Mutating a nanobody against a Bacteroidota polysaccharide deacetylase

Target, polysaccharide deacetylase (possibly a single domain): MERNILLTFDLEEFDLPLEFGCPISEEDQIKVTDNGLQRLSGLLLKYNIPATFFTTAFYANKNKKLIISLSENHEIASHSKSHSGFTETDLSGSKSELEKITGKEVYGFRMPRFRKIDKSIIKAAGYRYDSSINPTFIPGRYNNLFSRRKLYHDSKSRLIEIPLSVSPVIRFPLFWLSFKNIPLPLYIYMCKMAIRKDSYLHLYFHPWEFADLDHFKIPYYIKNPSGNAFSERFEILIAELRKTGEFSTISGFLGITVSP

Starting nanobody, numbered sequentially along the chain: QVQLQESGGGLVQTGGSLRLSCKASGRTFILLAIAWSRQAPGKQREFVASIDLSDGTTYYSGSVKGRFTVSRDNAKETVYLQMNDLKPEDSAVYYCAAVVTADDLTDLSEYQYWGRGTQVTVSS

A model of the two together, with the target as the first chain:
Amino acid sequence: MERNILLTFDLEEFDLPLEFGCPISEEDQIKVTDNGLQRLSGLLLKYNIPATFFTTAFYANKNKKLIISLSENHEIASHSKSHSGFTETDLSGSKSELEKITGKEVYGFRMPRFRKIDKSIIKAAGYRYDSSINPTFIPGRYNNLFSRRKLYHDSKSRLIEIPLSVSPVIRFPLFWLSFKNIPLPLYIYMCKMAIRKDSYLHLYFHPWEFADLDHFKIPYYIKNPSGNAFSERFEILIAELRKTGEFSTISGFLGITVSP
Amino acid sequence: QVQLQESGGGLVQTGGSLRLSCKASGRTFILLAIAWSRQAPGKQREFVASIDLSDGTTYYSGSVKGRFTVSRDNAKETVYLQMNDLKPEDSAVYYCAAVVTADDLTDLSEYQYWGRGTQVTVSS
Repeated sequence: MERNILLTFDLEEFDLPLEFGCPISEEDQIKVTDNGLQRLSGLLLKYNIPATFFTTAFYANKNKKLIISLSENHEIASHSKSHSGFTETDLSGSKSELEKITGKEVYGFRMPRFRKIDKSIIKAAGYRYDSSINPTFIPGRYNNLFSRRKLYHDSKSRLIEIPLSVSPVIRFPLFWLSFKNIPLPLYIYMCKMAIRKDSYLHLYFHPWEFADLDHFKIPYYIKNPSGNAFSERFEILIAELRKTGEFSTISGFLGITVSP
Repeated sequence: QVQLQESGGGLVQTGGSLRLSCKASGRTFILLAIAWSRQAPGKQREFVASIDLSDGTTYYSGSVKGRFTVSRDNAKETVYLQMNDLKPEDSAVYYCAAVVTADDLTDLSEYQYWGRGTQVTVSS
């Protein structure tokens, strides 16, 4: 039985300090993500790991050459137009902008901050899959504890929904904050339980986590570790996970690029 | 990613019945739908029936509607085609096909994975 690991990254301008009342210019938002992405892409290249980057059109338009290069070995998917603010026309607009930049079809969507939207609207914009659900309870953010945990086709729209992975049974979140803040052996153990149960593992992180964040006035549980320390922690994770399965992009995993 | 194996074909008299099976293996949980098609010698492949695996909705070509029934057994990862009141014009190689994403489940051009086929021969 083939097992797959879907590493995904929300490639976005670093606007997080604004949520904590700390100003950051658009230029610096881009630079932080640029710095993190350089470290991340180098690590993925070192281990020959294909991944999926849910990319804002705003970031991509500021870094067209970088996005074109990234698209050679990785899937570029949409993270809407910008990380802040959303209108329905951003679905088709961001898809079109990213396709223009890369010359490749964009298949997938992930909603910034996991805001809810009717899946029919995502499908109507031309997307083949959505990854906007973390199927667990996150206090103060969302409660999806009773949502479907594994990949499914929405019965109304037929859009493929690929929720983020959570541990079996108790649905402990395996997202970027838990990776930073729980003992790494426990995190890895839960990841291995999920891949055994589900035959695949779907994780998400941010390129800006690979940048040095120490000087920003944001909570410690968000910024620690960052930069090189985060890269070292992440490298341990991928070394252990590659023992359990093969890394792939979401579109490759779904086989949606296979010609009829 | 997905492999399909048909079985159940054979020789049957006009008015008879056959049940075809399509067993799916591999990464089957990604599939939206499975369809049956058929191809007679010298003719183009034609749509017979399909089933939406997400909600169980079925579709049939006009030539088989009322005579053929498509169904599924999720536990065995198998889709069936029950063919009743068979006619000589139903003679063909029957293929099952599967798709991950599609807009029209009756459009065979959208189907990605194909089986090797099973021969159905209806004698006069």

All structures and changes in binding here are computed predictions, and none has been checked by experiment.

1. Problem: In the starting design, our first reference, CDR1 residue Ile30 rests against target Leu254 and hydrogen-bonds through its backbone to target His153. Does I30V bring about stronger binding? Solution: Yes, stronger binding is predicted, and this candidate becomes the reference. Val30 keeps both contacts, while binder Phe29, Val100 and Gln112 gain contacts with target Leu151, Leu254 and Val258, respectively. A smaller side chain may let the loops settle closer.

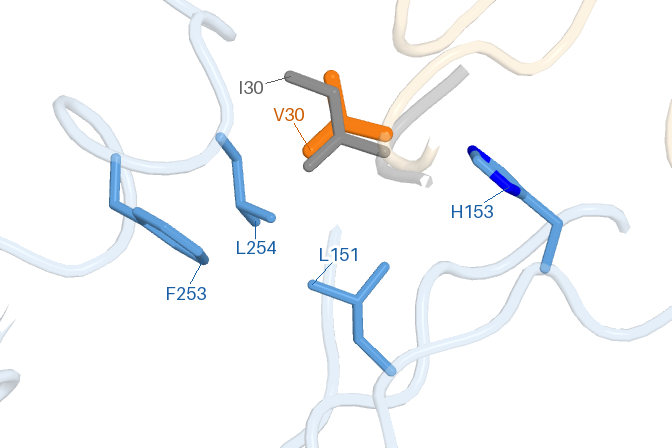
I30V near target His153 and Leu254, with the old side chain gray, the new one orange and target residues blue. Here and below, any dashes link polar atoms that lie close in one sampled model; the text goes by what most predictions agree on, which may be fewer bonds.

2. Problem: Binder Gln112, in CDR3, hydrogen-bonds to the target backbone at Gly255, Ile256 and Val258. Does Q112Y improve recognition of the target? Solution: No, predicted recognition worsens. Tyr112 still lies against Val258 but makes none of those bonds, and binder Tyr113 loses its contact with Val258. Glutamine's flexible amide probably suits this exposed backbone better than a ring.

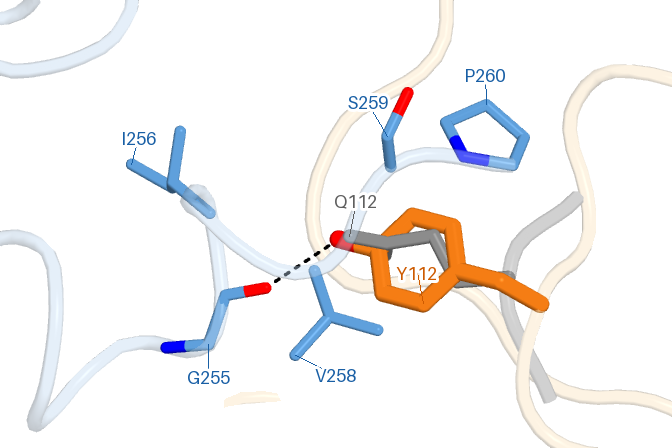
Q112Y beside target Gly255, Ile256 and Val258.

3. Problem: Binder Phe29 (CDR1) contacts target Leu151 and Phe253, and binder Thr101 (CDR3) contacts target Arg128. If we introduce F29D and T101D, should we expect improvement? Solution: Yes, improvement is expected, and both mutations enter the reference. Asp29 only grazes the target, but Asp101 forms salt bridges with target Lys123 and Arg128, replacing binder Asp103 at Lys123. Binder Arg27 also trades a hydrogen bond to target Phe253 for bonds to Ser199. Charge pairing plausibly helps, though neither mutation is tested alone.

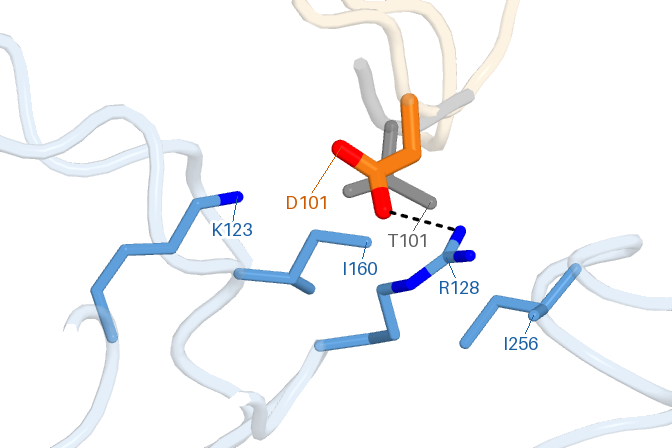
T101D beside target Lys123 and Arg128.

4. Problem: Binder Leu31 (CDR1) brushes target His153, and the backbone of binder Asp103 (CDR3) hydrogen-bonds to target Arg158. With L31S and D103S, would the binder hold on more firmly? Solution: No, less firmly, according to the prediction. Ser31 remains peripheral and Ser103 loses the backbone bond. That loss may matter, but the mutations' effects cannot be separated.

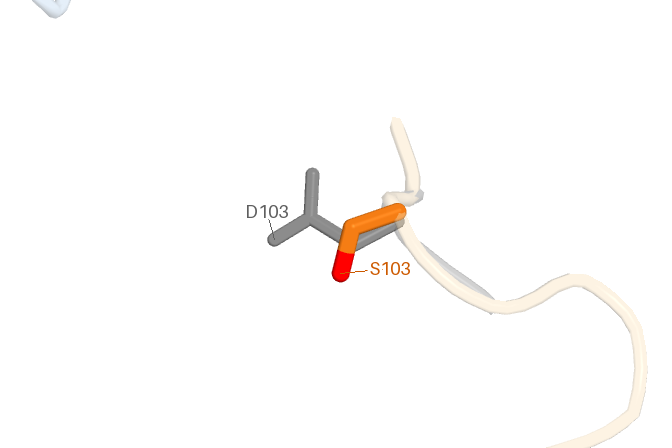
D103S, with no target residue near enough to draw.

5. Problem: In CDR1, Val30 contacts target His153 and Leu254, and Leu32 lies against target His153 and Arg158. Can you tell whether V30I with L32K helps or damages the interface? Solution: Predicted binding suffers greatly. The candidate cannot be placed reliably, so its contacts are unknown. V30I undoes an earlier gain, and Lys32 may be repelled by Arg158.

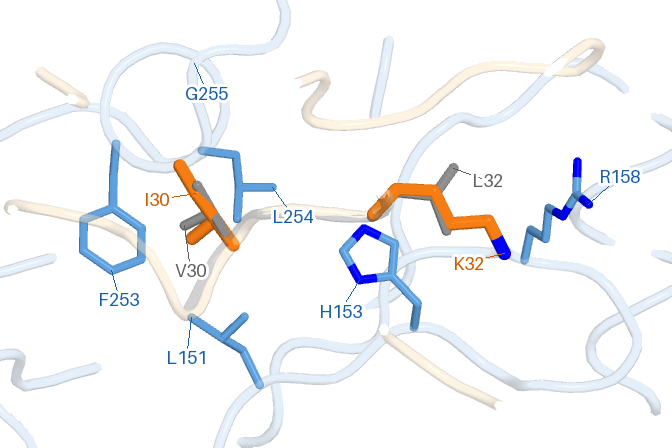
V30I and L32K laid onto the earlier pose, near target His153, Arg158 and Leu254.

6. Problem: Binder Asp29 skims target Leu151 and Asp198 to Tyr200, while binder Asp101 pairs with target Lys123 and Arg128. Do D29N and D101K bring about stronger binding? Solution: No, computed binding weakens sharply, and no trustworthy pose emerges. Placing lysine beside two positive side chains is the likelier cause, although D29N may contribute.

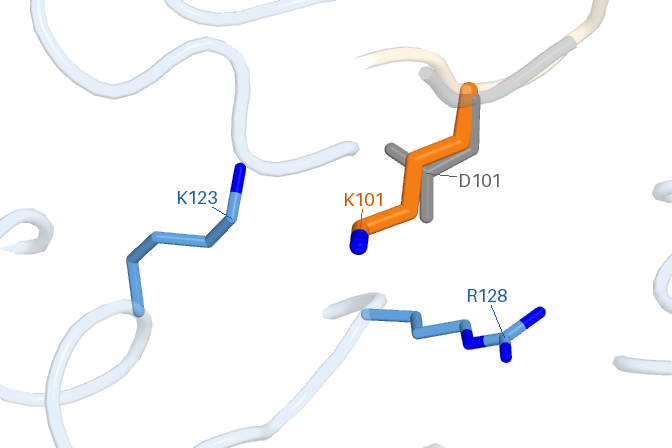
D101K with target Lys123 and Arg128.

7. Problem: Binder Leu31 lightly touches target His153, and binder Tyr59 (CDR2) hydrogen-bonds to target Arg158. Do L31D and Y59K confer better recognition? Solution: No, modelled recognition is far worse, and the binding geometry is uncertain. Lys59 may repel the arginine that tyrosine engages, and a charge at binder position 31 could carry its own cost.

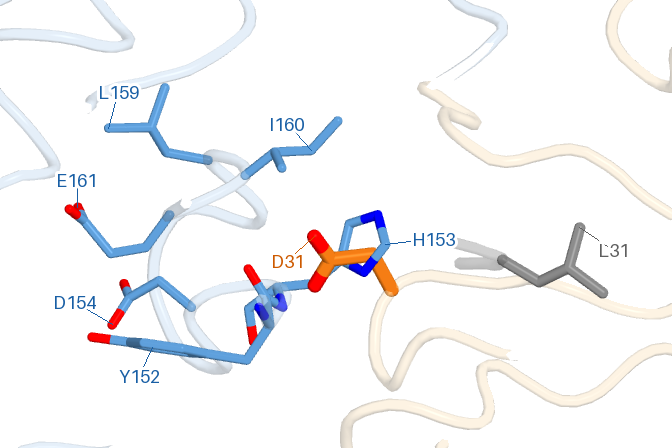
L31D laid onto the earlier pose, near target His153 and Asp154.

8. Problem: In CDR2, Leu53 has no lasting target contact, and Asp55 just reaches target Ser155. Should we expect L53F and D55S to improve the binder? Solution: Yes, improvement is expected, and this candidate becomes the reference. Phe53 makes no stable contact either, and Ser55 stays at the fringe of Ser155, so the contacts do not explain the gain.

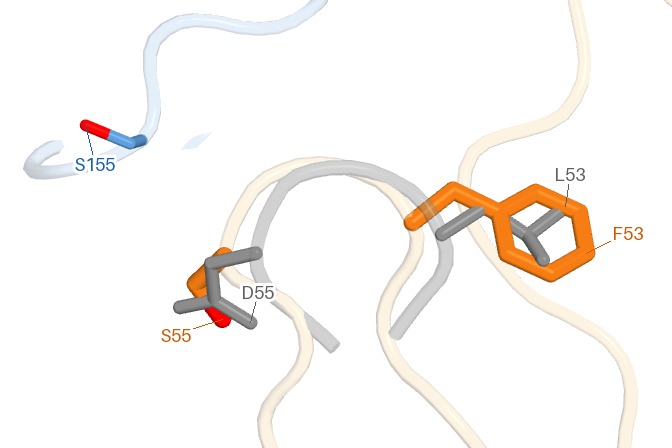
L53F and D55S with target Ser155.

9. Problem: Binder Arg27 (CDR1) hydrogen-bonds to target Glu2, Asn4 and Ser199 and leans on Met1 and Phe253. Binder Gln112 bonds to the target backbone at Gly255 and Val258. Would R27W and Q112S give a firmer hold? Solution: No, the predicted hold is much weaker. Trp27 keeps only Phe253, and Ser112 loses steady contact. Removing both hydrogen-bond networks probably outweighs a new salt bridge between binder Asp29 and target Lys150.

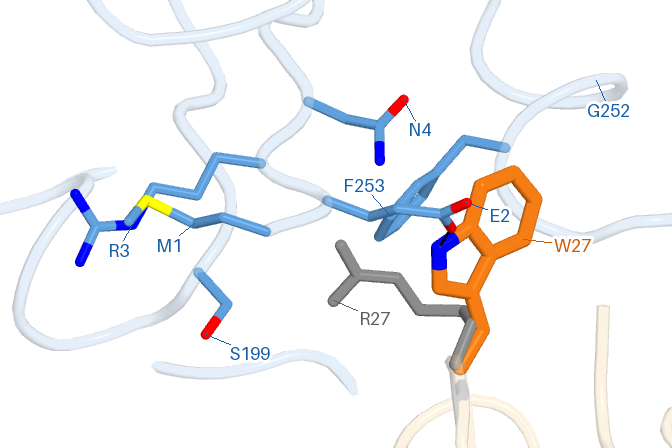
R27W among target Glu2, Asn4, Ser199 and Phe253.

10. Problem: Binder Leu32 sits against target His153 and Arg158, and binder Asp101 bridges target Lys123 and Arg128. Can you tell how L32P and D101H affect the interface? Solution: Binding is predicted to suffer badly, with no dependable pose to inspect. Proline may distort CDR1, and histidine lacks the negative charge that suits the basic pair.

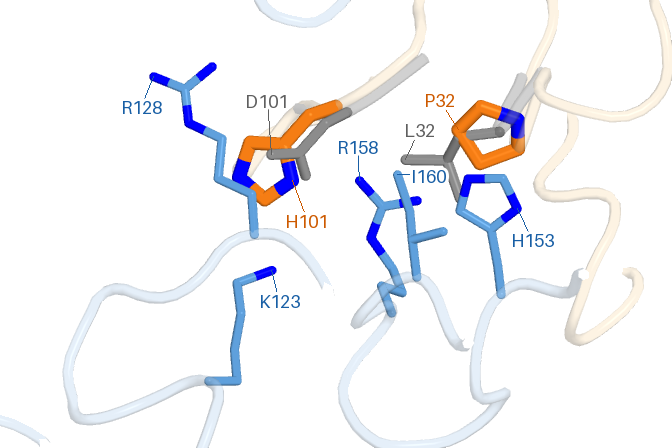
L32P and D101H with target Lys123, Arg128, His153 and Arg158.

11. Problem: Binder Val100 (CDR3) touches target Leu254 and makes a backbone hydrogen bond to target His153. Does V100L strengthen binding over the reference? Solution: No, predicted binding is far weaker. Leu100 keeps those contacts and adds target Ile160 and Ile256, but neighboring binder Asp101 loses its salt bridge to target Lys123. The extra bulk may shift the loop, costing more than the added packing returns.

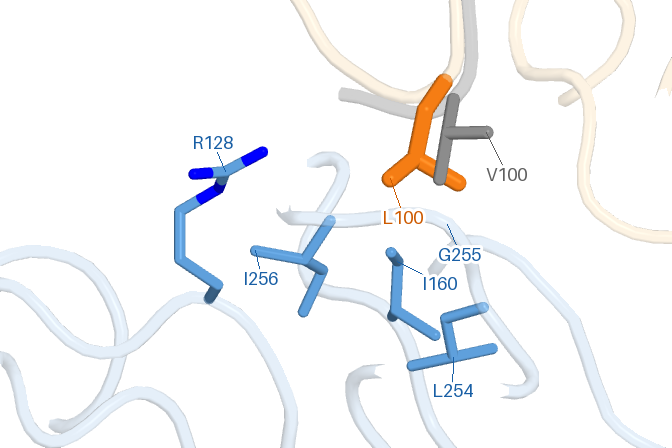
V100L among target Ile160, Leu254 and Ile256.

12. Problem: Binder Leu32 and Leu105 (CDR3) both lie against target Arg158, with Leu32 also touching target His153. Do L32T and L105K improve recognition? Solution: No, computed recognition falls steeply, and the candidate's placement is unresolved. Arg158 may favor nonpolar neighbors along its side chain and repel a lysine, though either mutation could be responsible.

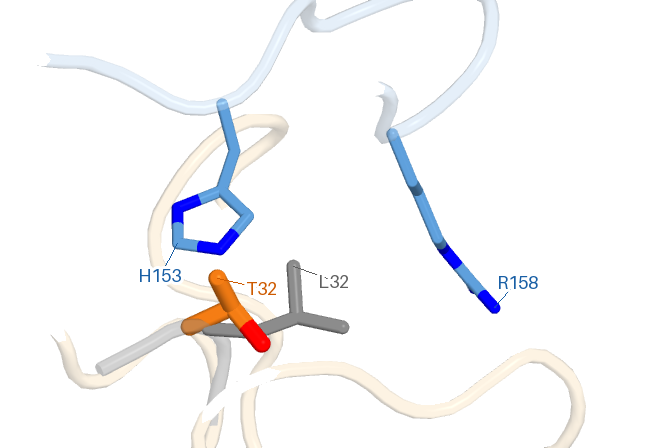
L32T laid onto the earlier pose, beside target His153 and Arg158.

13. Problem: Binder Tyr59 hydrogen-bonds to target Arg158. If we introduce Y59W, should the binder improve? Solution: No, a decline is expected. Trp59 scarcely meets Arg158, and binder Gln112 and Tyr113 lose their contacts with target Val258. Tyrosine's hydroxyl, absent from both tryptophan and the earlier lysine, seems to matter.

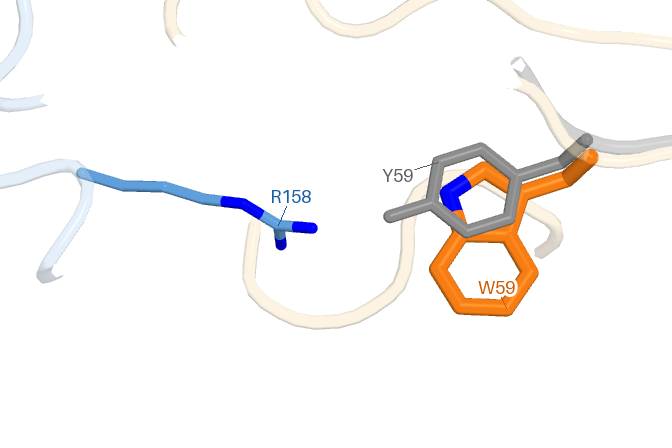
Y59W beside target Arg158.

14. Problem: Binder Arg27 bonds to target Glu2, Asn4 and Ser199, and binder Ser54 (CDR2) touches target His153. With R27K and S54Y, would the binder grip more firmly? Solution: No, the modelled grip is far looser. Tyr54 adds contact with target Tyr152, but Lys27 engages only target Phe253, and binder Val100 leaves target Leu254. As with tryptophan at position 27, losing arginine's branched hydrogen-bond donor is a plausible cause, but S54Y may share the blame.

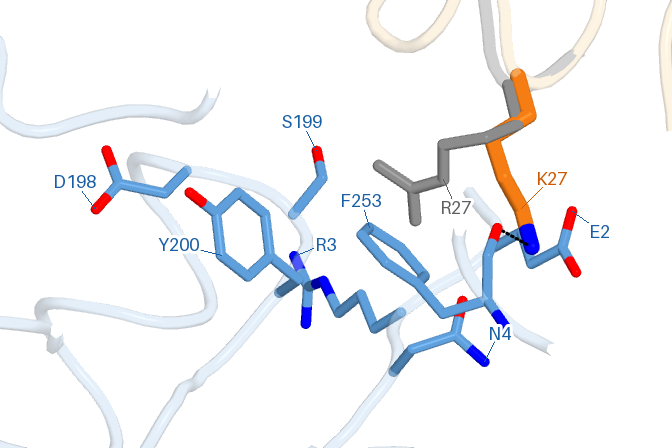
R27K near target Glu2, Asn4, Ser199 and Phe253.

15. Problem: Binder Val30 nestles against target Leu254. Can you say whether V30W benefits or harms the interface? Solution: Predicted binding suffers severely. Trp30 contacts target Leu151 and Phe253 instead, while binder Arg27 loses target Ser199 and binder Val100 loses Leu254. The large ring probably displaces its neighbors, consistent with valine outperforming isoleucine.

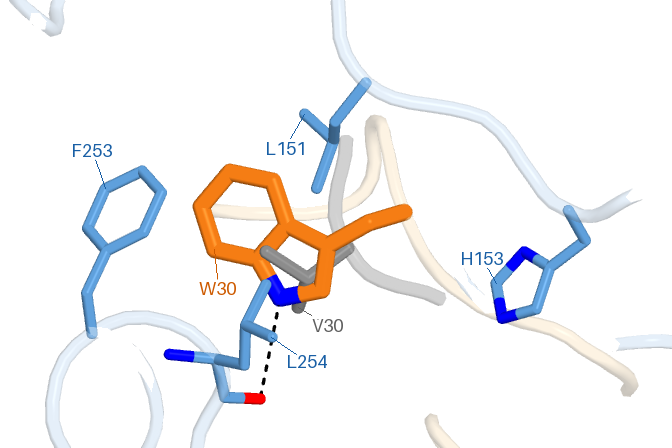
V30W among target Leu151, Phe253 and Leu254.

16. Problem: Binder Asp103 hydrogen-bonds through its backbone to target Arg158. Does D103K bring about stronger binding? Solution: No, predicted binding roughly matches the reference, which stays unchanged. Lys103 keeps the bond, unlike the earlier serine. A contact made by the backbone can apparently tolerate even a reversal of side-chain charge.

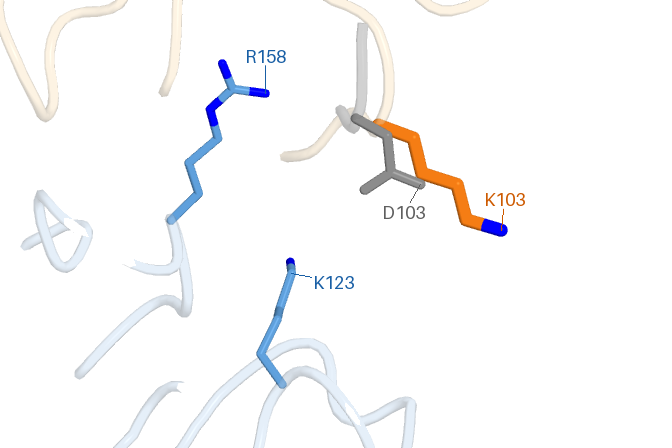
D103K with target Lys123 and Arg158.

17. Problem: Binder Asp52 (CDR2) forms a salt bridge with target Arg158. Does D52Q confer improved recognition? Solution: No, predicted recognition worsens. Gln52 still touches and hydrogen-bonds to Arg158, but a neutral amide is probably a poorer partner than a carboxylate.

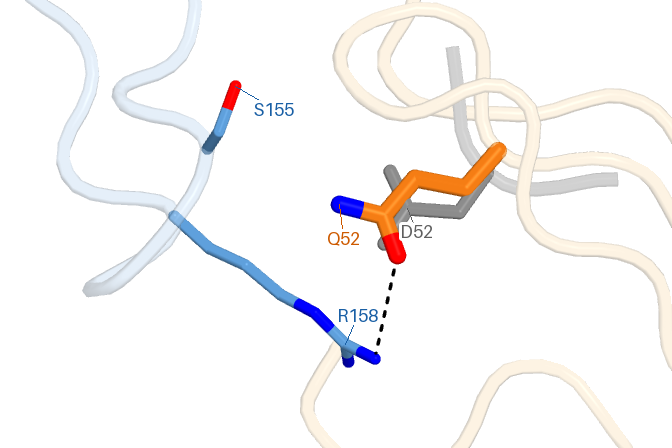
D52Q near target Ser155 and Arg158.

The best design is candidate 8, which carries F29D, I30V, L53F, D55S and T101D. It has a confidently modelled interface and is predicted to bind far better than the start.

Final sequence: QVQLQESGGGLVQTGGSLRLSCKASGRTDVLLAIAWSRQAPGKQREFVASIDFSSGTTYYSGSVKGRFTVSRDNAKETVYLQMNDLKPEDSAVYYCAAVVDADDLTDLSEYQYWGRGTQVTVSS

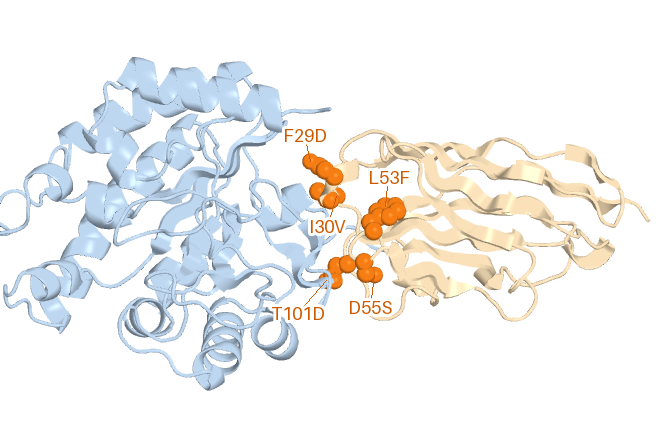
The final complex, with the target pale blue, the binder pale orange and side chains that differ from the start as orange spheres.

The predictions favor a binder that complements this target's positive side chains. Binder Asp101 pairs with target Lys123 and Arg128, while target Arg158 is met by the binder's acidic Asp52, hydroxyl-bearing Tyr59 and nonpolar Leu32 and Leu105. They also favor long hydrogen-bonding side chains near the ends of the target chain: binder Arg27 for Glu2, Asn4 and Ser199, and binder Gln112 for the backbone around Gly255 and Val258. Beside target Leu254, compact valines fare best at binder positions 30 and 100.

The changes to avoid are extra bulk at those valines, loss of the hydrogen-bonding groups, and lysine at binder positions 32, 59, 101 or 105, though the evidence on lysine comes only from paired mutations. Binder position 103 accepts either charge, and Phe53 with Ser55 is favored for reasons the contacts do not reveal.